# Editing a minibinder against a DUF2218 domain-containing protein

Target, a DUF2218 domain-containing protein from Alphaproteobacteria: MTKTIATVPTEHGWKYVQQLCKHWSHKLEVDLGDQKGTVKFDNAIAVMTCDEAGLTVTIEAESEDLLERFKGVVSSHLDRFAFREAPLPFDWKPA

Starting 89-residue minibinder: LNIDDDEGIAAFIRLVERALSAGLLSSSYEEVFQEFLRKRERYRRLRRRLAQEGGEDEEEEEELEEVEEELEEEFVELDLAIDEAFFGI

Computed backbone of the complex, before any changes:
Amino acid sequence: MTKTIATVPTEHGWKYVQQLCKHWSHKLEVDLGDQKGTVKFDNAIAVMTCDEAGLTVTIEAESEDLLERFKGVVSSHLDRFAFREAPLPFDWKPA
Amino acid sequence: LNIDDDEGIAAFIRLVERALSAGLLSSSYEEVFQEFLRKRERYRRLRRRLAQEGGEDEEEEEELEEVEEELEEEFVELDLAIDEAFFGI
């Protein structure tokens, strides 16, 4: 019961996903696929996908407190890369 | 990033240089850093040229803005890497 999703309407989502995955690839397990990036934290996983709707971020965490923390971590990093259009409108919903 | 703050940018450059030399940053950031340095010099040359021409040439101002945006992208990448190296995540 500790999963959330947000879709952000941006044309630049794939660029941001690549930038964020590169940033964490030096310390975390990162898998970069076709229009998809997966980042594994010790106690959470973030999956980011891109399509015509924009950038979709799904976070699954071991607890609600951790989920809330990783929502902030992921969104703040994406906002840094998305300096041109930040803040990104993350509308987090239960998933 | 205050692109016209020469002292602040010089301090940032020294910090990145030291972090790379000390092995605190992945060597993959070396190329990003060299790209940042190269574009910083291009920015400075363009700004000098605009000053010599009386300050307003729309094509040169557009080019300056493009270079400035590219510098911001590289700055963000390097700055986040520095933050992670010293403060985590």

The target site combined basic residues (Lys15, Lys22, Lys27, Arg80, Arg84) with aromatic rings (His23, Trp24, His26, His77, Phe81, Phe83). The binder met it mainly with its acidic third helix, aided by the start of helix 2 and nearby loops.

All structures were computed, and the binding outcomes are predictions drawn from them, not measurements. Each variant was compared with its parent, the best design up to that point. Below, residues are the binder's unless marked as the target's.

## Glu72→Asn and Glu77→Ser

In helix 3, Glu72 lay against target Phe83, and Glu77 formed a salt bridge with target Lys22. One would expect this variant to bind more weakly than the parent. It had no reliable pose, and removing two negative charges beside a basic surface may have contributed.

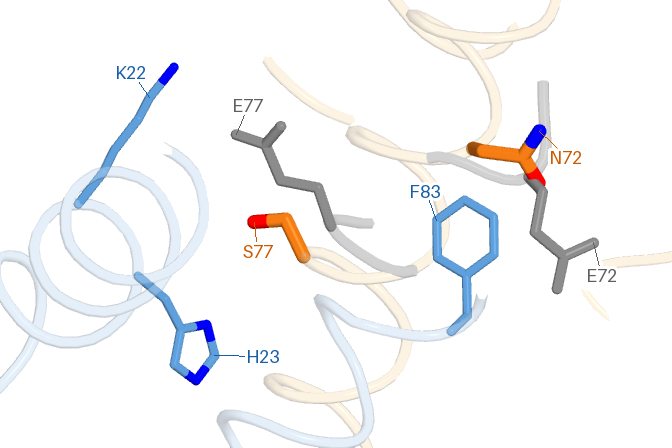
Glu77→Ser and Glu72→Asn with target Lys22, His23 and Phe83, showing old side chains in gray, new ones in orange and target residues in blue. Each close-up shows one of several predicted models, with close polar atoms joined by dashes; a bond that most other predictions lack is treated as absent in the text.

## Asp83→Glu

Asp83, late in helix 3, only grazed target Arg80. With glutamate in place, the binder was predicted to outbind the parent and replaced it. The extra methylene probably supplied the reach for a new salt bridge to that arginine. Glu84 also gained hydrogen bonds to target His23 and His77, while terminal Ile89 lost some contacts.

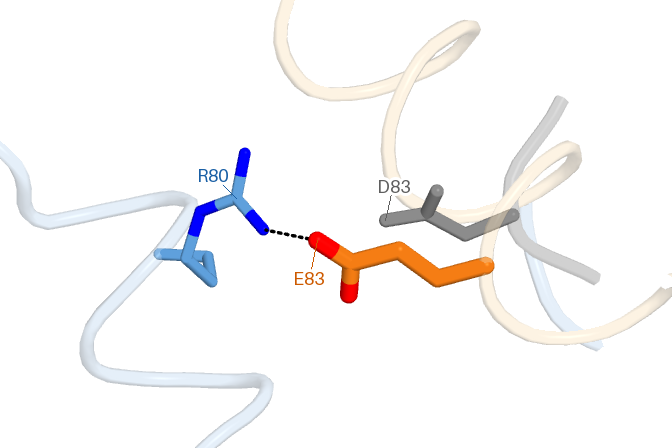
Asp83→Glu with target Arg80.

## Tyr29→Arg and Glu53→Ala

In helix 2, Tyr29 rested on target His26, whereas Glu53 had no persistent contact. The prediction marked this variant as probably a worse binder. Arg29 hydrogen-bonded to target His26 and the target His23 backbone, but Glu84 lost its bonds to target His23 and His77. That exchange, or the added positive charge, may have been unfavorable.

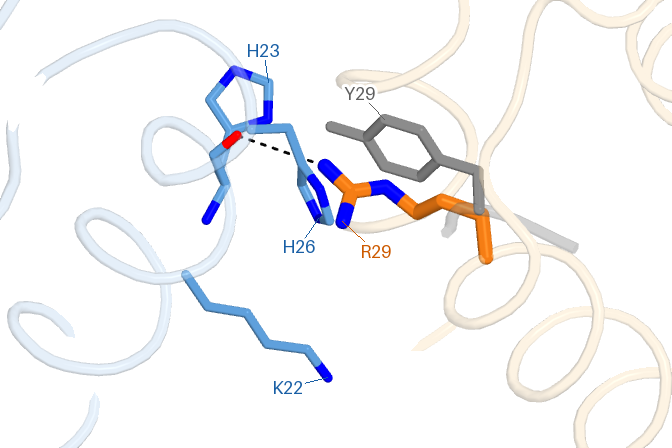
Tyr29→Arg with target Lys22, His23 and His26.

## Glu72→Gly and Val76→Ala

Glu72 leaned on target Phe83, and Val76, a turn along, on target Arg80 and Phe81. Modeled association was disfavored relative to the parent. Gly72 scarcely reached target Phe83, and Ala76 retained only target Phe81. The smaller residues probably buried less surface, and glycine may have loosened the helix.

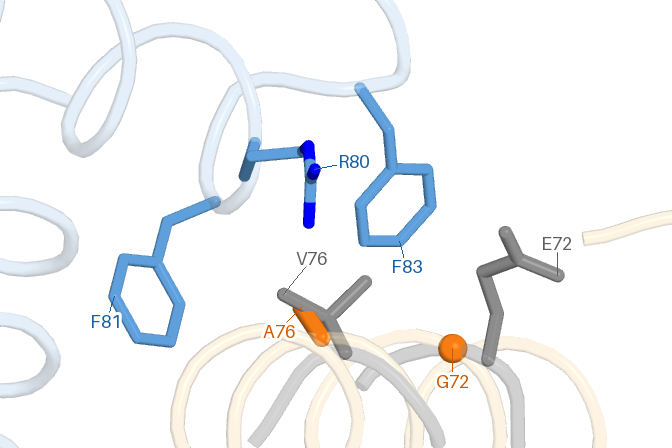
Val76→Ala and Glu72→Gly with target Arg80, Phe81 and Phe83.

## Ser26→Pro

Ser26, in the loop before helix 2, brushed target His26. The edit left predicted affinity about unchanged, and the parent was kept. Proline packed against the histidine, but Ser28 lost its hydrogen bond to that ring, among other shifts that may have canceled any gain.

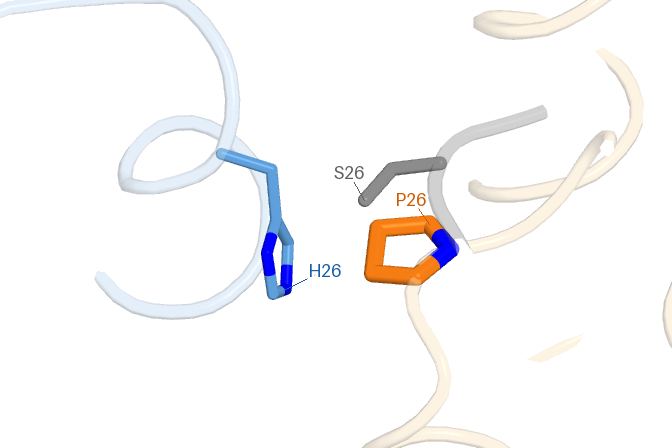
Ser26→Pro with target His26.

## Glu69→Trp and Val76→Asn

Glu69, in helix 3, paired with target Lys15 and Arg84 and touched target Phe83; Val76 contacted target Arg80 and Phe81. One would expect far weaker binding from this variant. No dependable pose emerged. Both losing the charge pairs and placing a polar amide in a nonpolar contact were plausible causes.

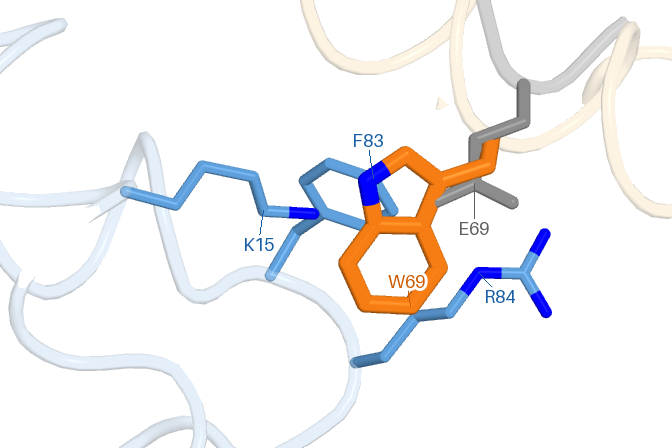
Glu69→Trp with target Lys15, Phe83 and Arg84.

## Glu73→Lys and Phe75→Pro

Mid-helix, Glu73 paired with target Lys15 and lay on target Phe83, while Phe75 skimmed target Arg80. With both edits, the modeled binder fell far short of the parent. Its placement was uncertain. Lys73 could have repelled the target lysine, and proline, lacking a backbone NH, could have disrupted the main binding helix.

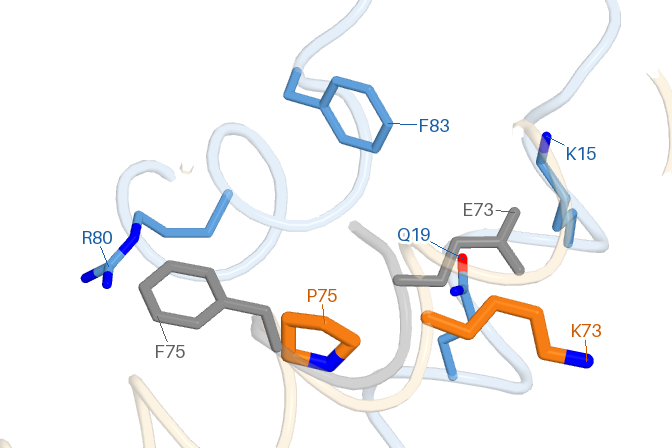
Glu73→Lys and Phe75→Pro with target Lys15, Gln19, Arg80 and Phe83.

## Ser26→Tyr and Glu73→Arg

Ser26 made marginal contact with target His26, and Glu73 held its salt bridge to target Lys15. The prediction pointed to a much worse binder. Again there was no reliable pose. A second cation at 73 suggested charge repulsion, although the bulky loop tyrosine could have contributed.

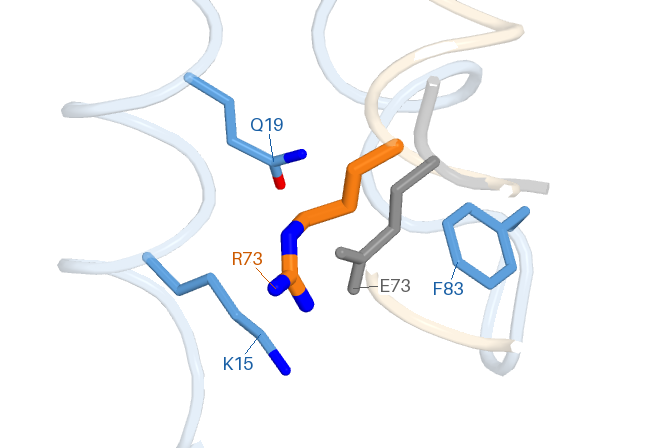
Glu73→Arg with target Lys15, Gln19 and Phe83.

## Glu69→Arg and Asp79→Tyr

Glu69 formed salt bridges with target Lys15 and Arg84, as did Asp79, farther along helix 3, with target Arg80. Predicted association was strongly disfavored relative to the parent. The complex could not be modeled with confidence, probably because both acids were gone and one had become a base.

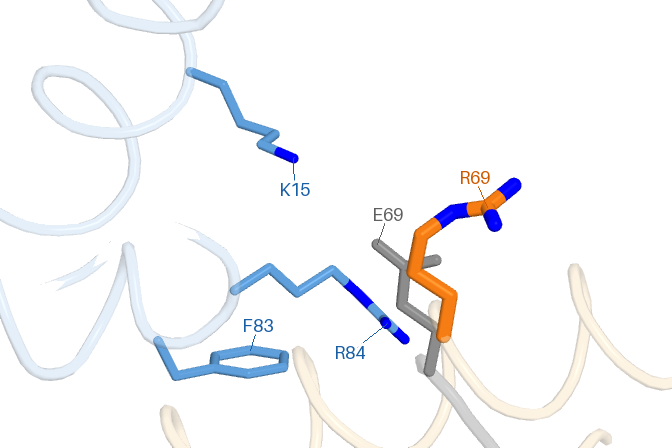
Glu69→Arg with target Lys15, Phe83 and Arg84.

## Ser28→Arg and Glu84→Val

Ser28, early in helix 2, hydrogen-bonded to target His26. Glu84 bonded to target His23 and His77 and paired with target Lys27. These edits severely compromised predicted affinity. No trustworthy pose resulted. Valine could supply none of the glutamate's polar bonds, and arginine added positive charge near a basic site.

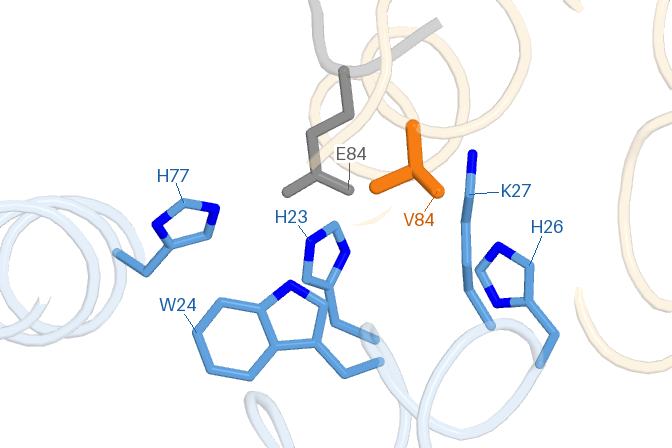
Glu84→Val with target His23, Trp24, His26, Lys27 and His77.

## Arg42→Glu, Glu69→Asp and Glu73→Tyr

Arg42, in helix 2, had no lasting contact. Glu69 and Glu73 both paired with target Lys15, and Glu69 also with target Arg84. One would expect this variant to bind more tightly, and it became the parent. Asp69 kept the target Arg84 salt bridge, while Tyr73 spread across target Lys15, Gln19, Phe81 and Phe83. Broader packing may have offset the lost lysine pairings, but no edit was tested alone.

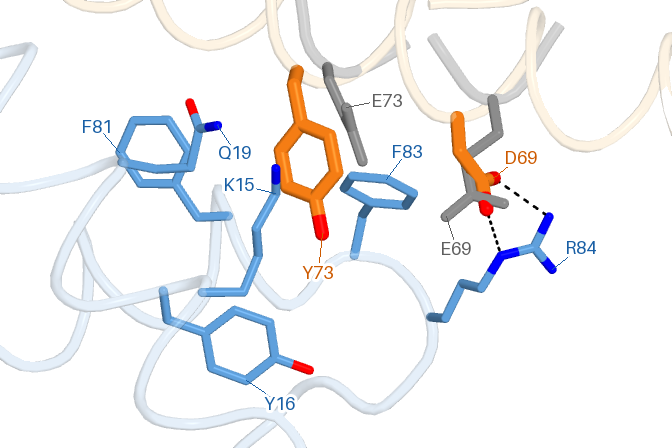
Glu73→Tyr and Glu69→Asp with target Lys15, Gln19, Phe81, Phe83 and Arg84.

## Glu72→Leu, Tyr73→Met and Glu84→Asn

Glu72 touched target Phe83, Tyr73 covered the adjoining patch, and Glu84 bonded to target His23, Trp24, Lys27 and His77. With these edits, the binder was predicted to underperform the parent badly. Leu72 and Met73 kept their predecessors' partners, but Asn84 lost the polar bonds and Ile89 lost packing. The shorter, neutral residue at 84 was therefore the likeliest cause.

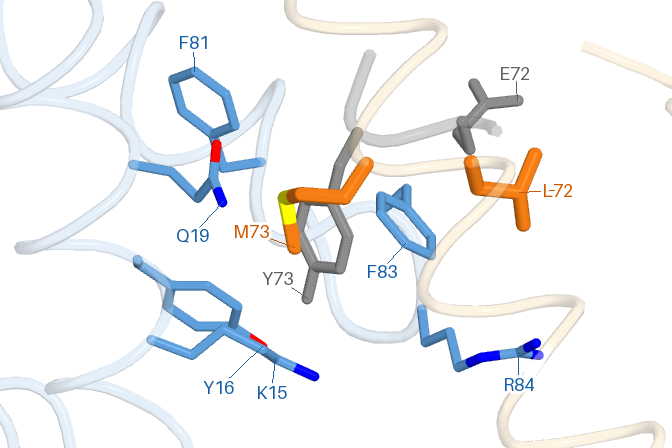
Tyr73→Met and Glu72→Leu with target Lys15, Gln19, Phe81 and Phe83.

## Leu64→Phe, Asp79→Ser and Ile89→Pro

Leu64, in helix 3, had no steady partner, and Asp79 paired with target Arg80. Ile89 nestled against target Trp24, Lys27 and Leu28, its backbone bonding to target Arg69. The models indicated a much worse binder. Ser79 barely reached target Arg80, and neither Pro89 nor Phe64 held a contact. Losing both a salt bridge and the terminal anchor probably accounted for the drop.

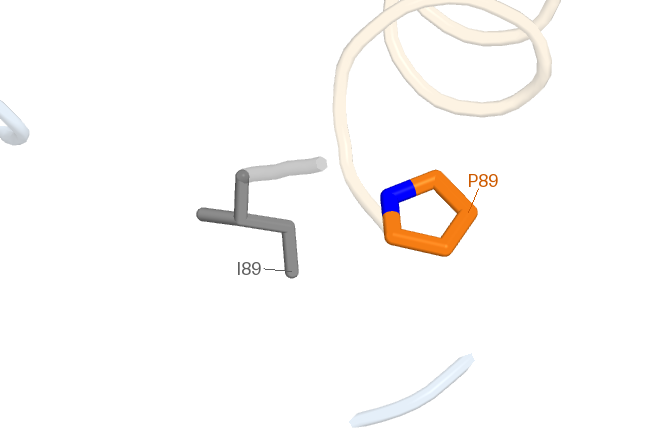
Ile89→Pro, with the parent binder laid onto the variant's pose and no target residue near enough to draw.

## Glu72→Met and Glu77→His

Glu72 lay on target Phe83, while Glu77 touched target His23 and paired with target Lys22. Computed association was favored over the parent, and both edits were carried forward. Met72 and His77 packed on the same partners without the salt bridge, and Glu68 gained one with target Arg84. Methionine may have suited the phenyl ring better, and histidine may have replaced charge pairing with ring packing.

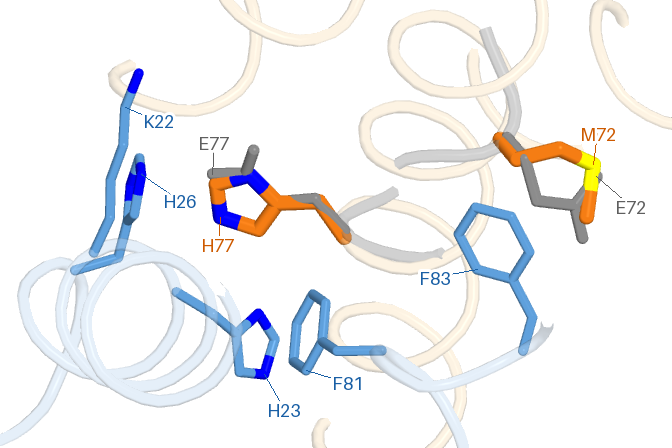
Glu77→His and Glu72→Met with target Lys22, His23, Phe81 and Phe83.

## Asp69→Gln and Tyr73→His

Asp69 paired with target Arg84, and Tyr73 rested on target Gln19 and Phe81. The edits sharply reduced predicted affinity. Gln69 made only a hydrogen bond to target Arg84, which also lost its salt bridge with Glu68. His73 touched target Lys15, Gln19 and Phe83 but not Phe81. The lost charge pairing offered a likely explanation.

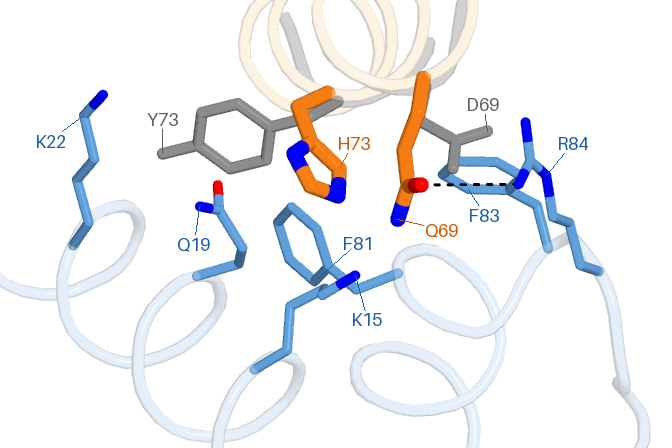
Tyr73→His and Asp69→Gln with target Lys15, Gln19, Phe81, Phe83 and Arg84.

## Ser28→Gly and Tyr73→Thr

Ser28 hydrogen-bonded to target His26, and Tyr73 contacted target Gln19 and Phe81. One would expect this variant to bind about as tightly as the parent, which was retained. Gly28 lost the bond, but Thr73 hydrogen-bonded to target Gln19, and Tyr29 to target His23. These gains may have compensated, suggesting that a ring at 73 was not essential.

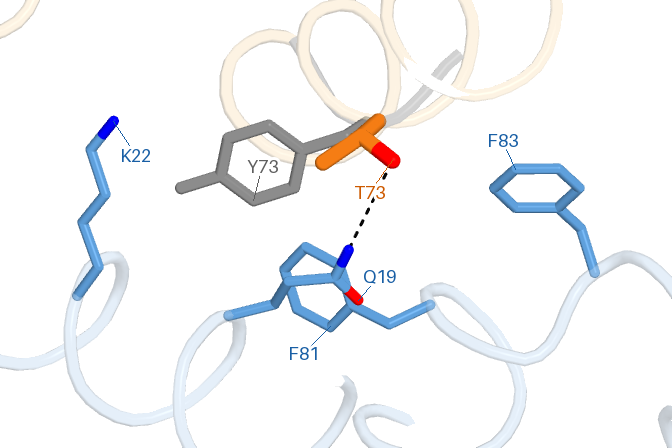
Tyr73→Thr with target Gln19, Lys22, Phe81 and Phe83.

## Tyr29→Phe and Glu60→Leu

Tyr29 packed against target His26; Glu60, in helix 3, made no regular contact. With both edits, the binder was predicted to outbind the parent and succeeded it. Phe29 touched target His23 as well as His26, and binder His77 gained a hydrogen bond to target His23, although Glu83 lost its salt bridge. Removing the hydroxyl may have let the ring fit better, but an indirect effect of Leu60 remained possible.

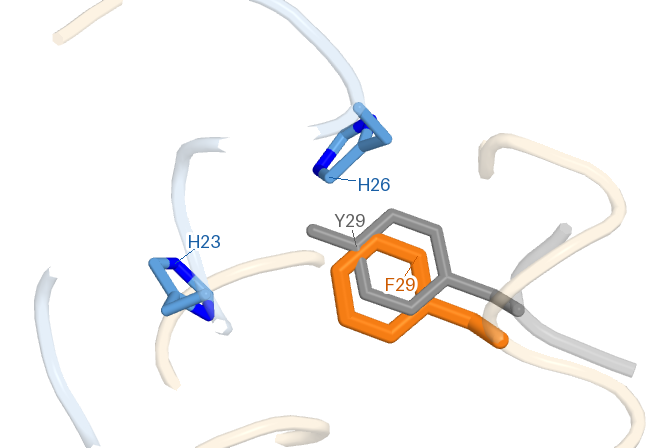
Tyr29→Phe with target His23 and His26.

## Ser28→Asn, His77→Gln and Asp79→Trp

Ser28 grazed target His26, and Asp79 paired with target Arg80. Binder His77 hydrogen-bonded to target Gln19 and His23 and packed on target Lys22 and Phe81. The prediction marked this as probably a far worse binder. Asn28 bonded to target His26, but Gln77 and Trp79 made only glancing contacts. Those central losses apparently outweighed the new salt bridges from Glu83 and Glu84.

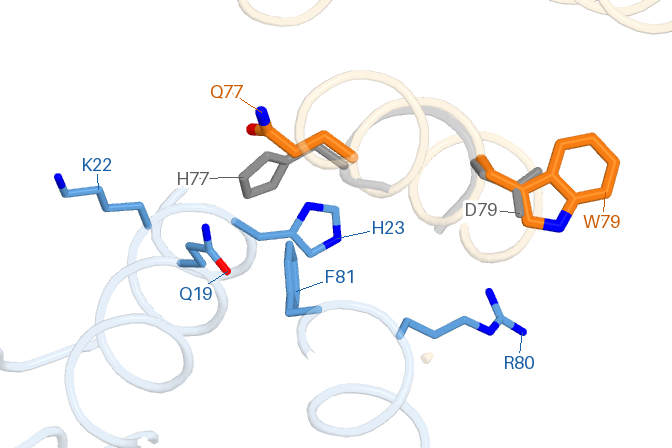
His77→Gln and Asp79→Trp with target Gln19, Lys22, His23, Arg80 and Phe81.

## Final design and target preferences

The best design was the Tyr29→Phe, Glu60→Leu variant, which inherited Glu42, Asp69, Met72, Tyr73, His77 and Glu83. It had a confidently modeled interface and was predicted to bind far better than the starting design.

Final sequence: LNIDDDEGIAAFIRLVERALSAGLLSSSFEEVFQEFLRKREEYRRLRRRLAQEGGEDEELEEELEEVEDELMYEFVHLDLAIEEAFFGI

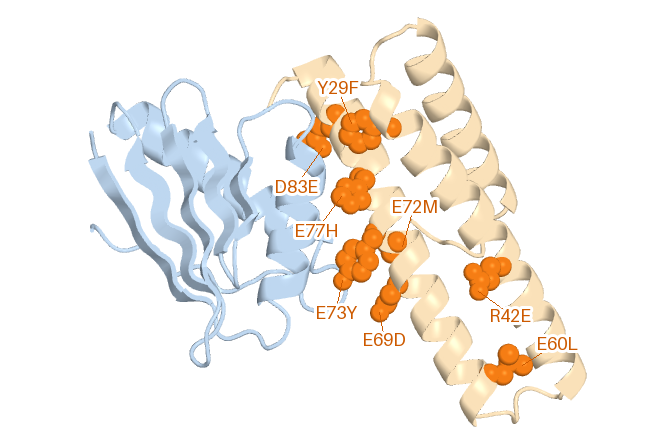
The final complex, with the target in pale blue, the binder in pale orange and side chains differing from the start as orange spheres.

The predictions favored a helix with a closely packed center flanked by acids. Asp69, supported by Glu68, paired with target Arg84; Asp79 paired with target Arg80; and Glu84 hydrogen-bonded to target His23, Trp24 and His77. Every variant that removed the acid at 69, 79 or 84 fared far worse, though always with other edits present. Glutamate was preferred to aspartate at 83, but its salt bridge did not persist.

In the center, the models favored Met72, Tyr73, Val76 and the unedited Leu80 over the patch around target Phe81 and Phe83, with threonine a possible alternative at 73. Histidine at 77 supplied both packing and hydrogen bonds. At the edges, Phe29 suited target His23 and His26, and Ile89 provided a nonpolar contact with target Trp24 and Leu28.

The predictions argued against positive charges facing this basic site, proline within the binding helix, and smaller side chains at 76 or 77. Because most edits came in groups, these preferences remained inferences.